Design review: a minibinder against Corynebacterium glutamicum Cgl1544

Target, the UPF0237 protein Cgl1544/cg1742: MFAIMTVTGQDHTGIIAAVSTALAELDVNIHNVSQTIMDQWFTMILHVGFDESVLDIATVQERMKPVEKEQGLVIRIQSEALFNAVNEI

Starting binder, 71 residues: SNIFEFFIRNGNWIGIYSLFEHIYIKERGKAEEKLEEMKEVVRRVIKDPKEAEKTIEKVEKIVEEVKKLLN

Predicted complex (target, then binder):
Amino acid sequence: MFAIMTVTGQDHTGIIAAVSTALAELDVNIHNVSQTIMDQWFTMILHVGFDESVLDIATVQERMKPVEKEQGLVIRIQSEALFNAVNEI
Amino acid sequence: SNIFEFFIRNGNWIGIYSLFEHIYIKERGKAEEKLEEMKEVVRRVIKDPKEAEKTIEKVEKIVEEVKKLLN
Repeated sequence: MFAIMTVTGQDHTGIIAAVSTALAELDVNIHNVSQTIMDQWFTMILHVGFDESVLDIATVQERMKPVEKEQGLVIRIQSEALFNAVNEI
Repeated sequence: SNIFEFFIRNGNWIGIYSLFEHIYIKERGKAEEKLEEMKEVVRRVIKDPKEAEKTIEKVEKIVEEVKKLLN
């Protein structure tokens, strides 16, 4: 399954490490990363893949909650199909 | 330069989506104000009025998708 994870919040050291470590522990593969840091905004968009017979979007989102709380971020994951429609409007 | 302008200039619609997602989750009371700020950025950055209006409609549609997913 292919999905888009969005990470937003105030920039600080260790965000990428925390997010990437948690995804690795879940067996979520990172195919592409786009990062923008401007003033007070950290934004990161990850194209990810995982085995949907083992894991689903709701579970990944739930498992990322400790990272959200610990790092002060908003982390959301949606199907790639959602964002194909967003890009086409 | 601000991040709204950066995402508009680069056509990064997922970026714009992620910003409004964050705003609606953490700063919902400012969401309408931030949407108006984004529209002003579009009018400043995109000189063709028809193209600017089309881009504003796209931003509004993106914000509606954010609202749907947060229900």

Nothing here has been tested in an assay: all structures and effects on binding are a model's predictions.

The target site is a sheet surface bearing Thr6, Thr8, Thr36, Met38, Trp41, Thr43, Ile45, Val74 and Arg76, together with a mostly helical stretch from Leu82 to Ile89. The binder's first helix lies against the target's Thr36 and Met38, its second crosses the sheet, and its fourth meets the target's Leu82, Val86 and Ile89. Each mutant is built on the best design so far and compared with it.

Mutant 1. Arginine in place of the binder's Lys58 is predicted to be neutral. Both side chains reach from the fourth helix to the target's Ile89, and arginine adds hydrogen bonds to the target backbone at Asn87 and Ile89. These may do little more than replace bonds to water. The starting design stands.

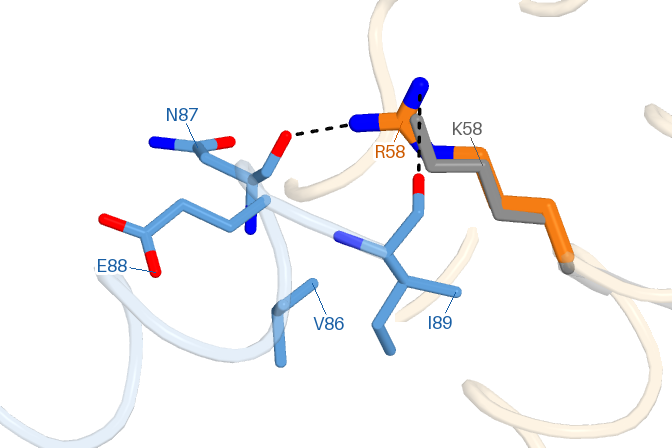
Arginine (orange) in place of binder Lys58 (gray), with the target's Val86, Asn87, Glu88 and Ile89 in blue. Only one of the repeated predictions is pictured each time, with dashes for its possible hydrogen bonds; only those that persist from model to model count as bonds in the text.

Mutant 2. With glutamine in place of His22 and leucine in place of Ile25, both in the binder's second helix, predicted affinity falls sharply. His22 hydrogen-bonds to the target's Thr8 and rests against its Trp41 and Val74, while Ile25 covers the target's Val74 and Arg76. The mutant cannot be placed reliably on the target. Losing the histidine ring is a plausible cause, but leucine's different branching could also contribute.

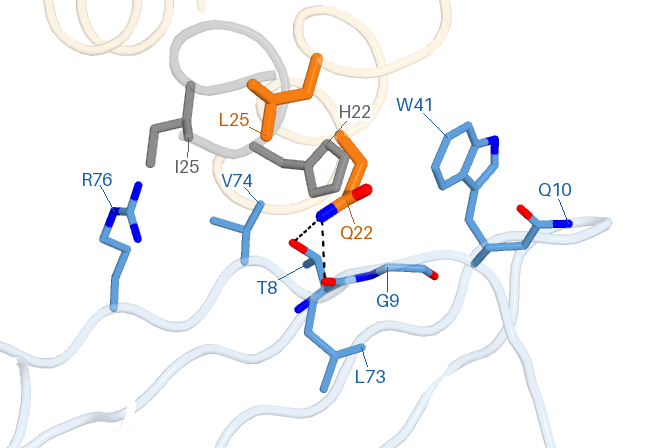
Glutamine and leucine in place of binder His22 and Ile25, near target Thr8, Trp41, Val74 and Arg76.

Mutant 3. A binder with glutamine in place of His22 and arginine in place of Leu69 is predicted to bind far more weakly. Besides removing the ring, this puts a charge where the fourth helix makes a hydrophobic contact with the target's Leu82. Either could hurt, and there is no dependable model of the complex to separate them.

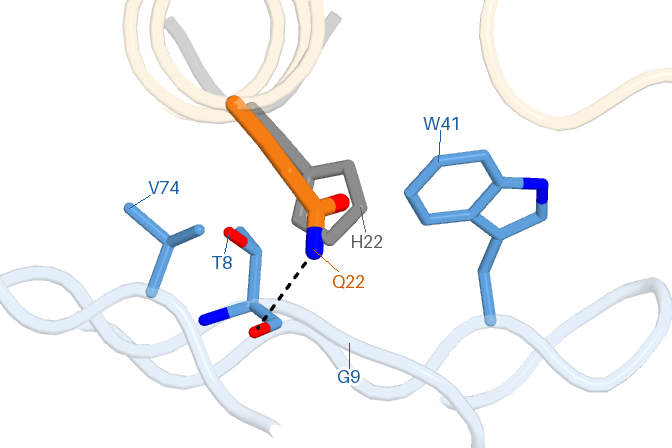
Glutamine in place of binder His22, beside target Thr8, Gly9, Trp41 and Val74.

Mutant 4. Glutamine in place of both Phe7 and Glu65 of the binder is predicted to be strongly deleterious. Phe7 lies across the target's Thr36 and Thr43, whereas Glu65 only grazes the target's Leu82. The lost aromatic ring is therefore the likelier cause, although the mutant's position on the target is too uncertain to confirm it.

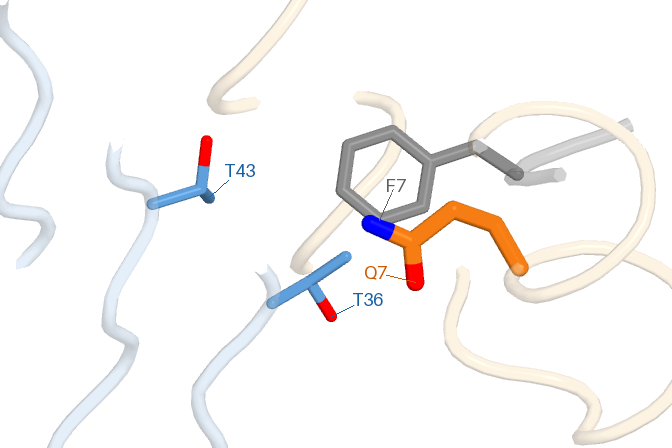
Glutamine in place of binder Phe7, with target Thr36 and Thr43.

Mutant 5. With alanine in place of the binder's Val41, predicted affinity rises slightly. This third-helix position makes no lasting contact with the target in either form, so the contacts do not explain the gain. Ala41 is carried forward.

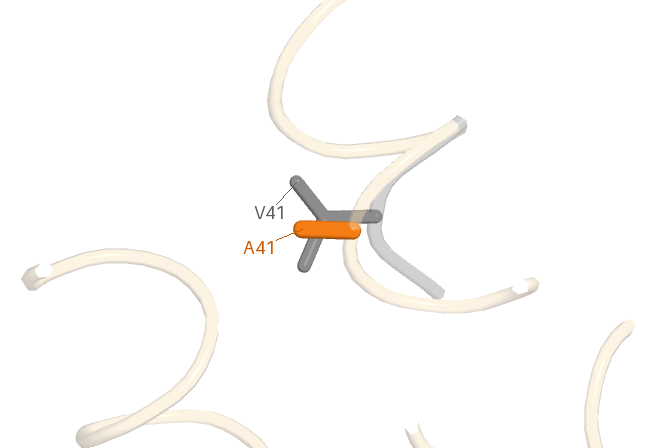
Alanine in place of binder Val41, with no target residue near enough to draw.

Mutant 6. Arginine in place of the binder's Asn2 is predicted to weaken binding greatly. This loop residue goes from brushing the target's Met38 and Asp39 to forming a salt bridge and a backbone hydrogen bond with Asp39. However, the binder's Glu21 and His22 lose their hydrogen bonds to the target's Thr6 and Thr8, and binder Tyr17 leaves target Phe83. The new attachment at the edge may pull the second helix out of position.

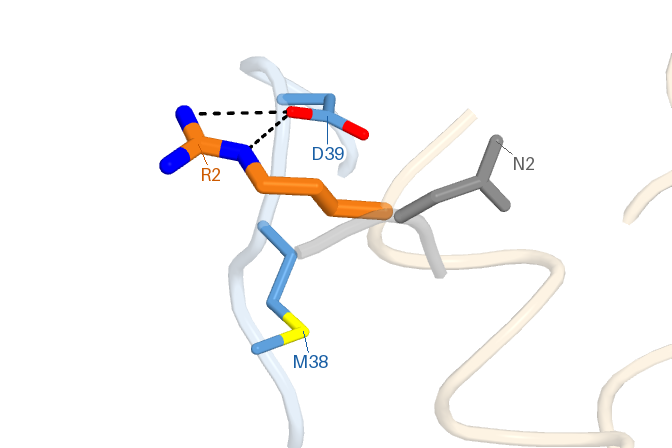
Arginine in place of binder Asn2, with target Met38 and Asp39.

Mutant 7. Histidine in place of the binder's Ser1, with tyrosine in place of its His22, lowers predicted affinity steeply. His1 settles against the target's Met38. Tyr22 still touches the target's Thr8, Trp41 and Val74 and reaches its Gly9, but the hydrogen bond to Thr8 is gone. Binder Glu21 also loses target Thr6 and Arg76. The longer ring may fit poorly here, though neither mutation is tested alone.

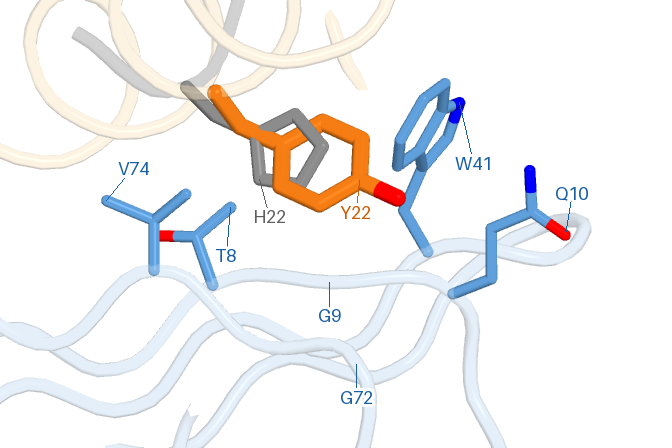
Tyrosine in place of binder His22, among target Thr8, Gly9, Trp41 and Val74.

Mutant 8. Given alanine in place of Ser18 and arginine in place of Lys58, the binder is predicted to bind more tightly. Ala18 sits on the target's Thr6 as serine did, and Arg58 repeats lysine's contacts with the target's Asn87 and Ile89. Binder Glu21 trades its hydrogen bond to target Thr6 for a salt bridge with target Arg76. Since Arg58 alone is neutral in mutant 1, the gain probably involves alanine, which favors a helix and has no hydroxyl to bury. Both mutations are kept.

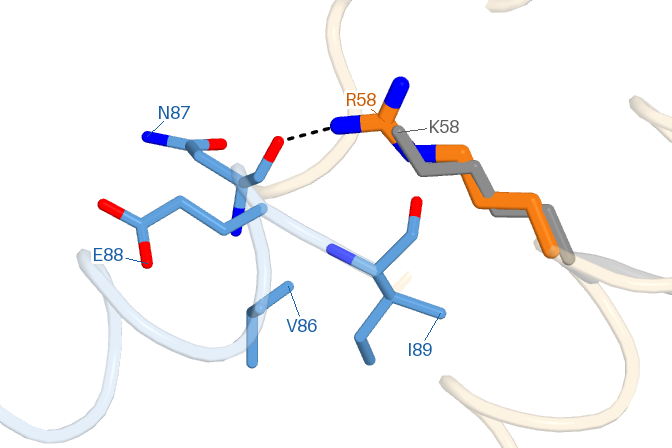
Arginine in place of binder Lys58, alongside target Val86 through Ile89.

Mutant 9. Phenylalanine in place of Ile62 and tyrosine in place of Leu70, both in the binder's fourth helix, leave predicted affinity about the same. Position 62 shifts from the target's Val86 to its Asn87 and Ile89, and Tyr70 hydrogen-bonds to the target's Arg76, which leucine hardly reached. In exchange, Arg76 loses its salt bridge with binder Glu21 and its contact with binder Ile25. Gains and losses appear to cancel, and neither mutation is kept.

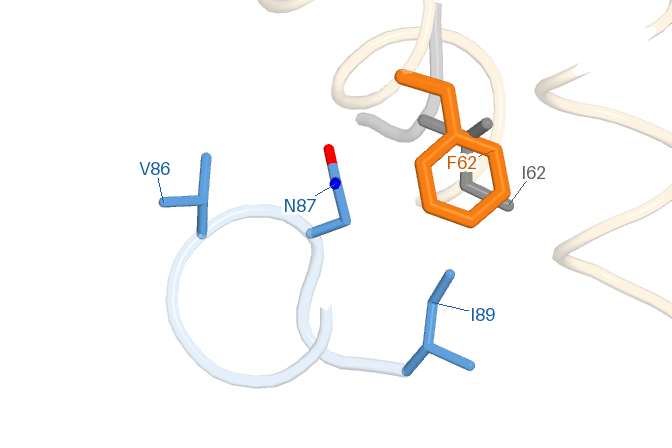
Phenylalanine in place of binder Ile62, with target Val86, Asn87 and Ile89.

Mutant 10. Tyrosine in place of the binder's Ile3 and leucine in place of its Trp13 are together predicted to be highly deleterious. Ile3 fits against the target's Met38 and Trp41, with a backbone hydrogen bond to its Asp39, while Trp13 only skims the target's Asn87. No trustworthy bound arrangement emerges. Tyrosine may be too bulky, or the tryptophan may support the binder's own fold.

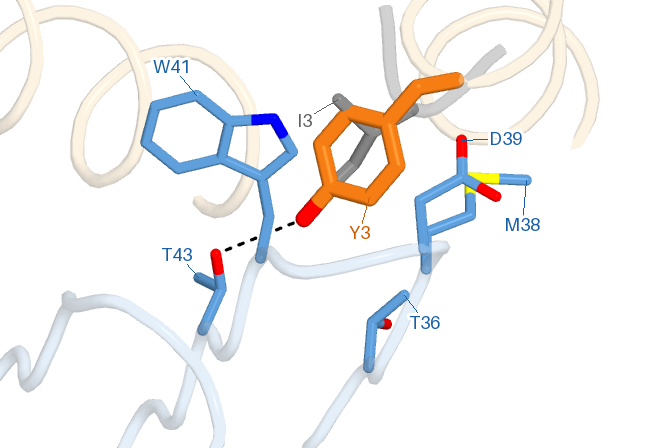
Tyrosine in place of binder Ile3, near target Thr36, Met38, Asp39 and Trp41.

Mutant 11. With serine in place of Ile14, the binder is predicted to bind much more weakly. Isoleucine reaches from the second helix into a hydrophobic patch formed by the target's Ile4, Ile45 and Phe83, and serine retains only Phe83. A small polar side chain probably leaves this patch underfilled. New contacts from binder Tyr17 to target Gln78 and Val86 do not compensate.

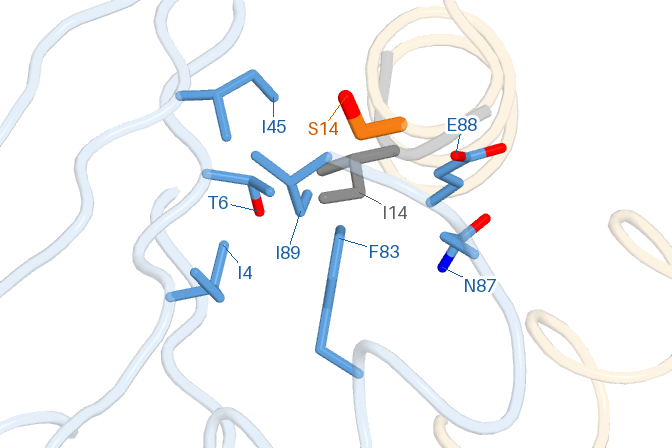
Serine in place of binder Ile14, with target residues including Ile4, Ile45 and Phe83.

Mutant 12. Glutamine in place of the binder's His22, with lysine in place of its Arg58, brings a large fall in predicted affinity. The mutant has no well-defined placement on the target. Lysine and arginine are interchangeable in mutant 1, which points to position 22. Glutamine can form hydrogen bonds, but presumably cannot match a flat ring that bonds to the target's Thr8 while lying against its Trp41 and Val74.

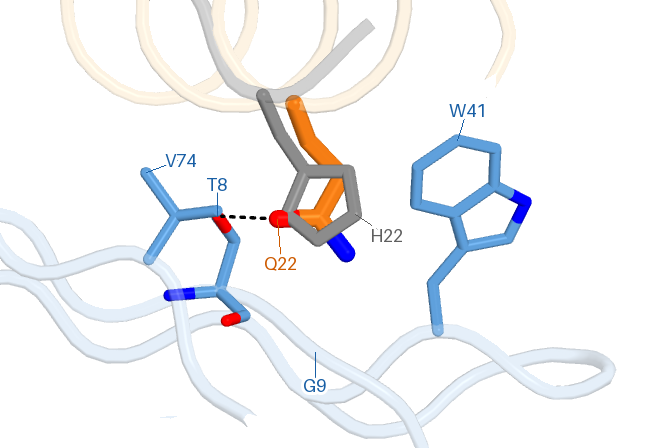
Glutamine in place of binder His22, facing target Thr8, Gly9, Trp41 and Val74.

Mutant 13. With methionine in place of Ile14 and tryptophan in place of Tyr17, the binder is predicted to bind more weakly. Both keep their earlier partners, with Met14 adding the target's His47 and Trp17 the target's Gln78. Elsewhere, binder Glu21 loses its salt bridge, binder His22 its bond to the target's Thr8 backbone, and binder Ile62 its contact with target Val86. The longer side chains may prop the surfaces apart.

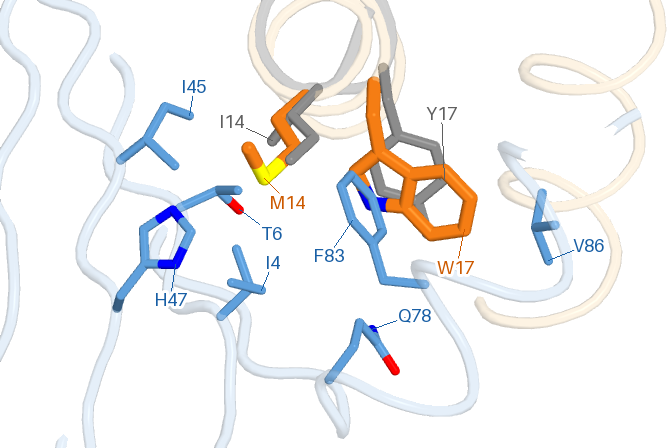
Methionine and tryptophan in place of binder Ile14 and Tyr17, near target Ile4, Ile45, His47, Gln78 and Phe83.

Mutant 14. Arginine in place of the binder's Ser1 probably lowers predicted affinity. Serine scarcely reaches the target's Asp39, and arginine makes only glancing contact with that residue and its neighbor Met38. Binder His22 loses its bond to the target's Thr8 backbone, but the local contacts offer no clear explanation. Ser1 stays.

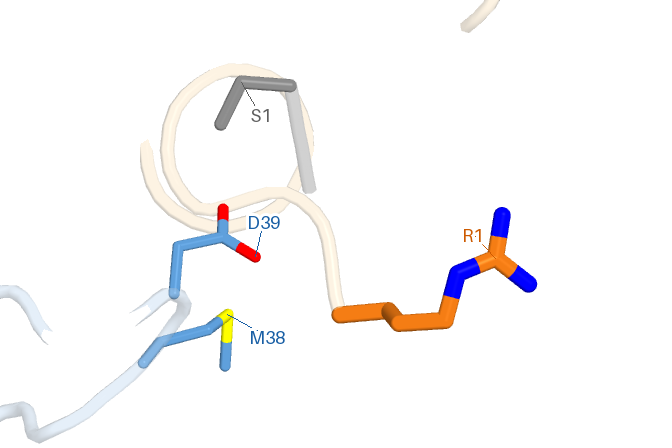
Arginine in place of binder Ser1 near target Met38 and Asp39, with the earlier binder overlaid on the new pose.

Mutant 15. Tyrosine in place of the binder's Arg58 is predicted to be neutral. Arginine bonds to the target's Asn87 backbone and leans on its Ile89, whereas tyrosine both touches and hydrogen-bonds to the target's Val86, Asn87 and Glu88. As in mutant 1, extra bonds to this end of the target seem to be worth little. Arg58 stays.

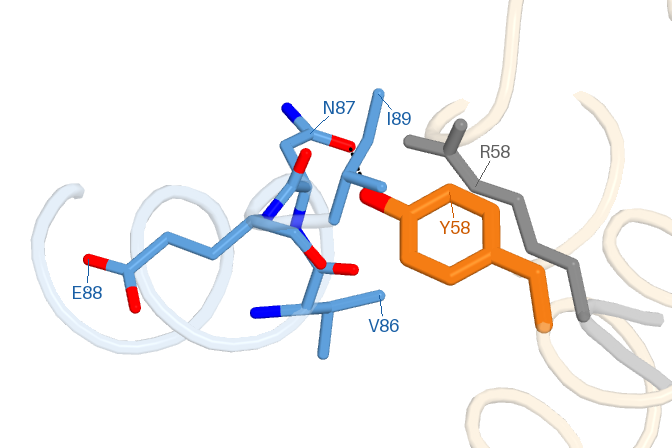
Tyrosine in place of binder Arg58, with target Val86 through Ile89.

Mutant 16. With leucine in place of the binder's Phe6 and threonine in place of its Ile14, predicted affinity falls a long way. Phe6 covers the target's Thr36 and Met38, and Ile14 fills the patch around the target's Ile45. The new contacts cannot be modelled with confidence. A smaller, polar residue at position 14 echoes mutant 11, though losing the ring at position 6 may matter too.

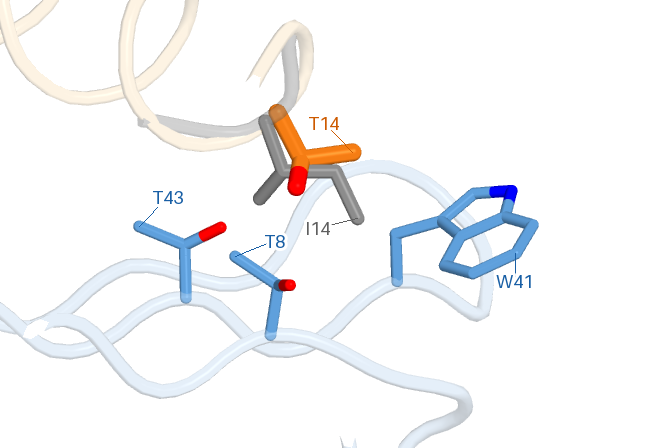
Threonine in place of binder Ile14, with target Thr8, Trp41 and Thr43 drawn and the earlier binder overlaid on the new pose.

Mutant 17. Leucine in place of Phe7 and lysine in place of Arg28 give a binder predicted to bind far more weakly. Leu7 fails to hold the target's Thr36 and Thr43, while position 28, in the third helix, has no stable target contact before or after. Together with mutant 4, this suggests that position 7 needs the reach and flat face of a ring, beyond hydrophobicity alone.

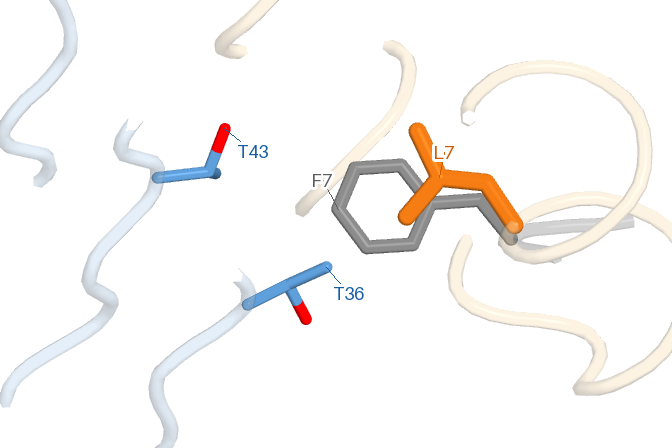
Leucine in place of binder Phe7, with target Thr36 and Thr43.

Mutant 18. Isoleucine in place of the binder's Leu19 and leucine in place of its Glu65 are predicted to be beneficial. Ile19 preserves the contact with the target's Trp41. Leu65 rests on the target's Leu82, where glutamate had no steady partner. Extending the fourth helix's hydrophobic face is the likelier source of the gain, although the mutations are not tested separately. Both are kept.

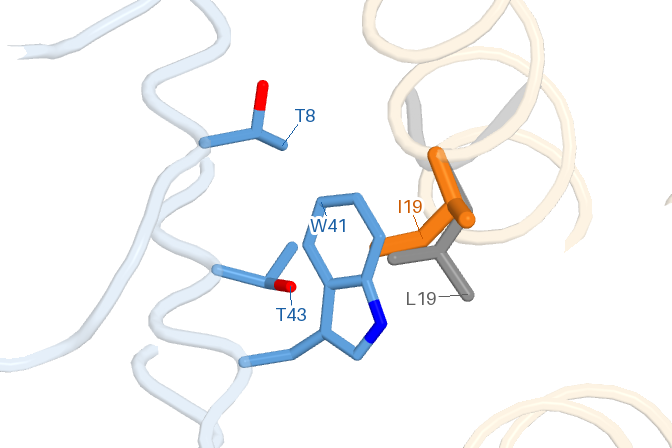
Isoleucine in place of binder Leu19, with target Thr8, Trp41 and Thr43.

Mutant 18 is the best design overall. It differs from the start by Ala18, Ile19, Ala41, Arg58 and Leu65, and is predicted to bind far more tightly, through a confidently modelled interface.

Final binder: SNIFEFFIRNGNWIGIYAIFEHIYIKERGKAEEKLEEMKEAVRRVIKDPKEAEKTIERVEKIVELVKKLLN

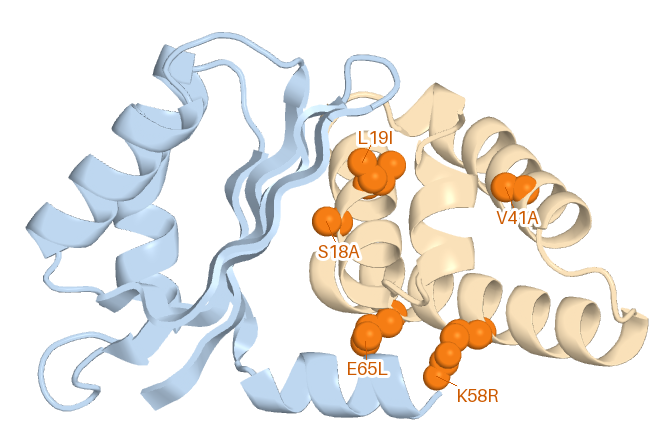
The final complex, with the target pale blue, the binder pale orange and side chains that differ from the start as orange spheres.

For this target, the predictions favor a binder anchored on the sheet by an aromatic ring at position 7 over the target's Thr36 and Thr43, isoleucine at 14 against the target's Ile45 and Phe83, and histidine at 22 bonded to the target's Thr8. Every mutant that alters one of these has lower predicted affinity, though only position 14 is changed alone. The binder's Ile3 and Phe6, around target Met38, also look worth retaining, on thinner evidence.

Around these anchors, the predictions favor a small nonpolar residue at binder position 18, a branched aliphatic one at 19 against target Trp41, and leucine at 65 joining Leu69 on target Leu82, all inferred from paired mutations. Binder position 58 accepts lysine, arginine or tyrosine. The predictions argue against smaller or more polar anchors, extra bulk along the second helix, and new bonds at the rim that come at the expense of contacts on the sheet.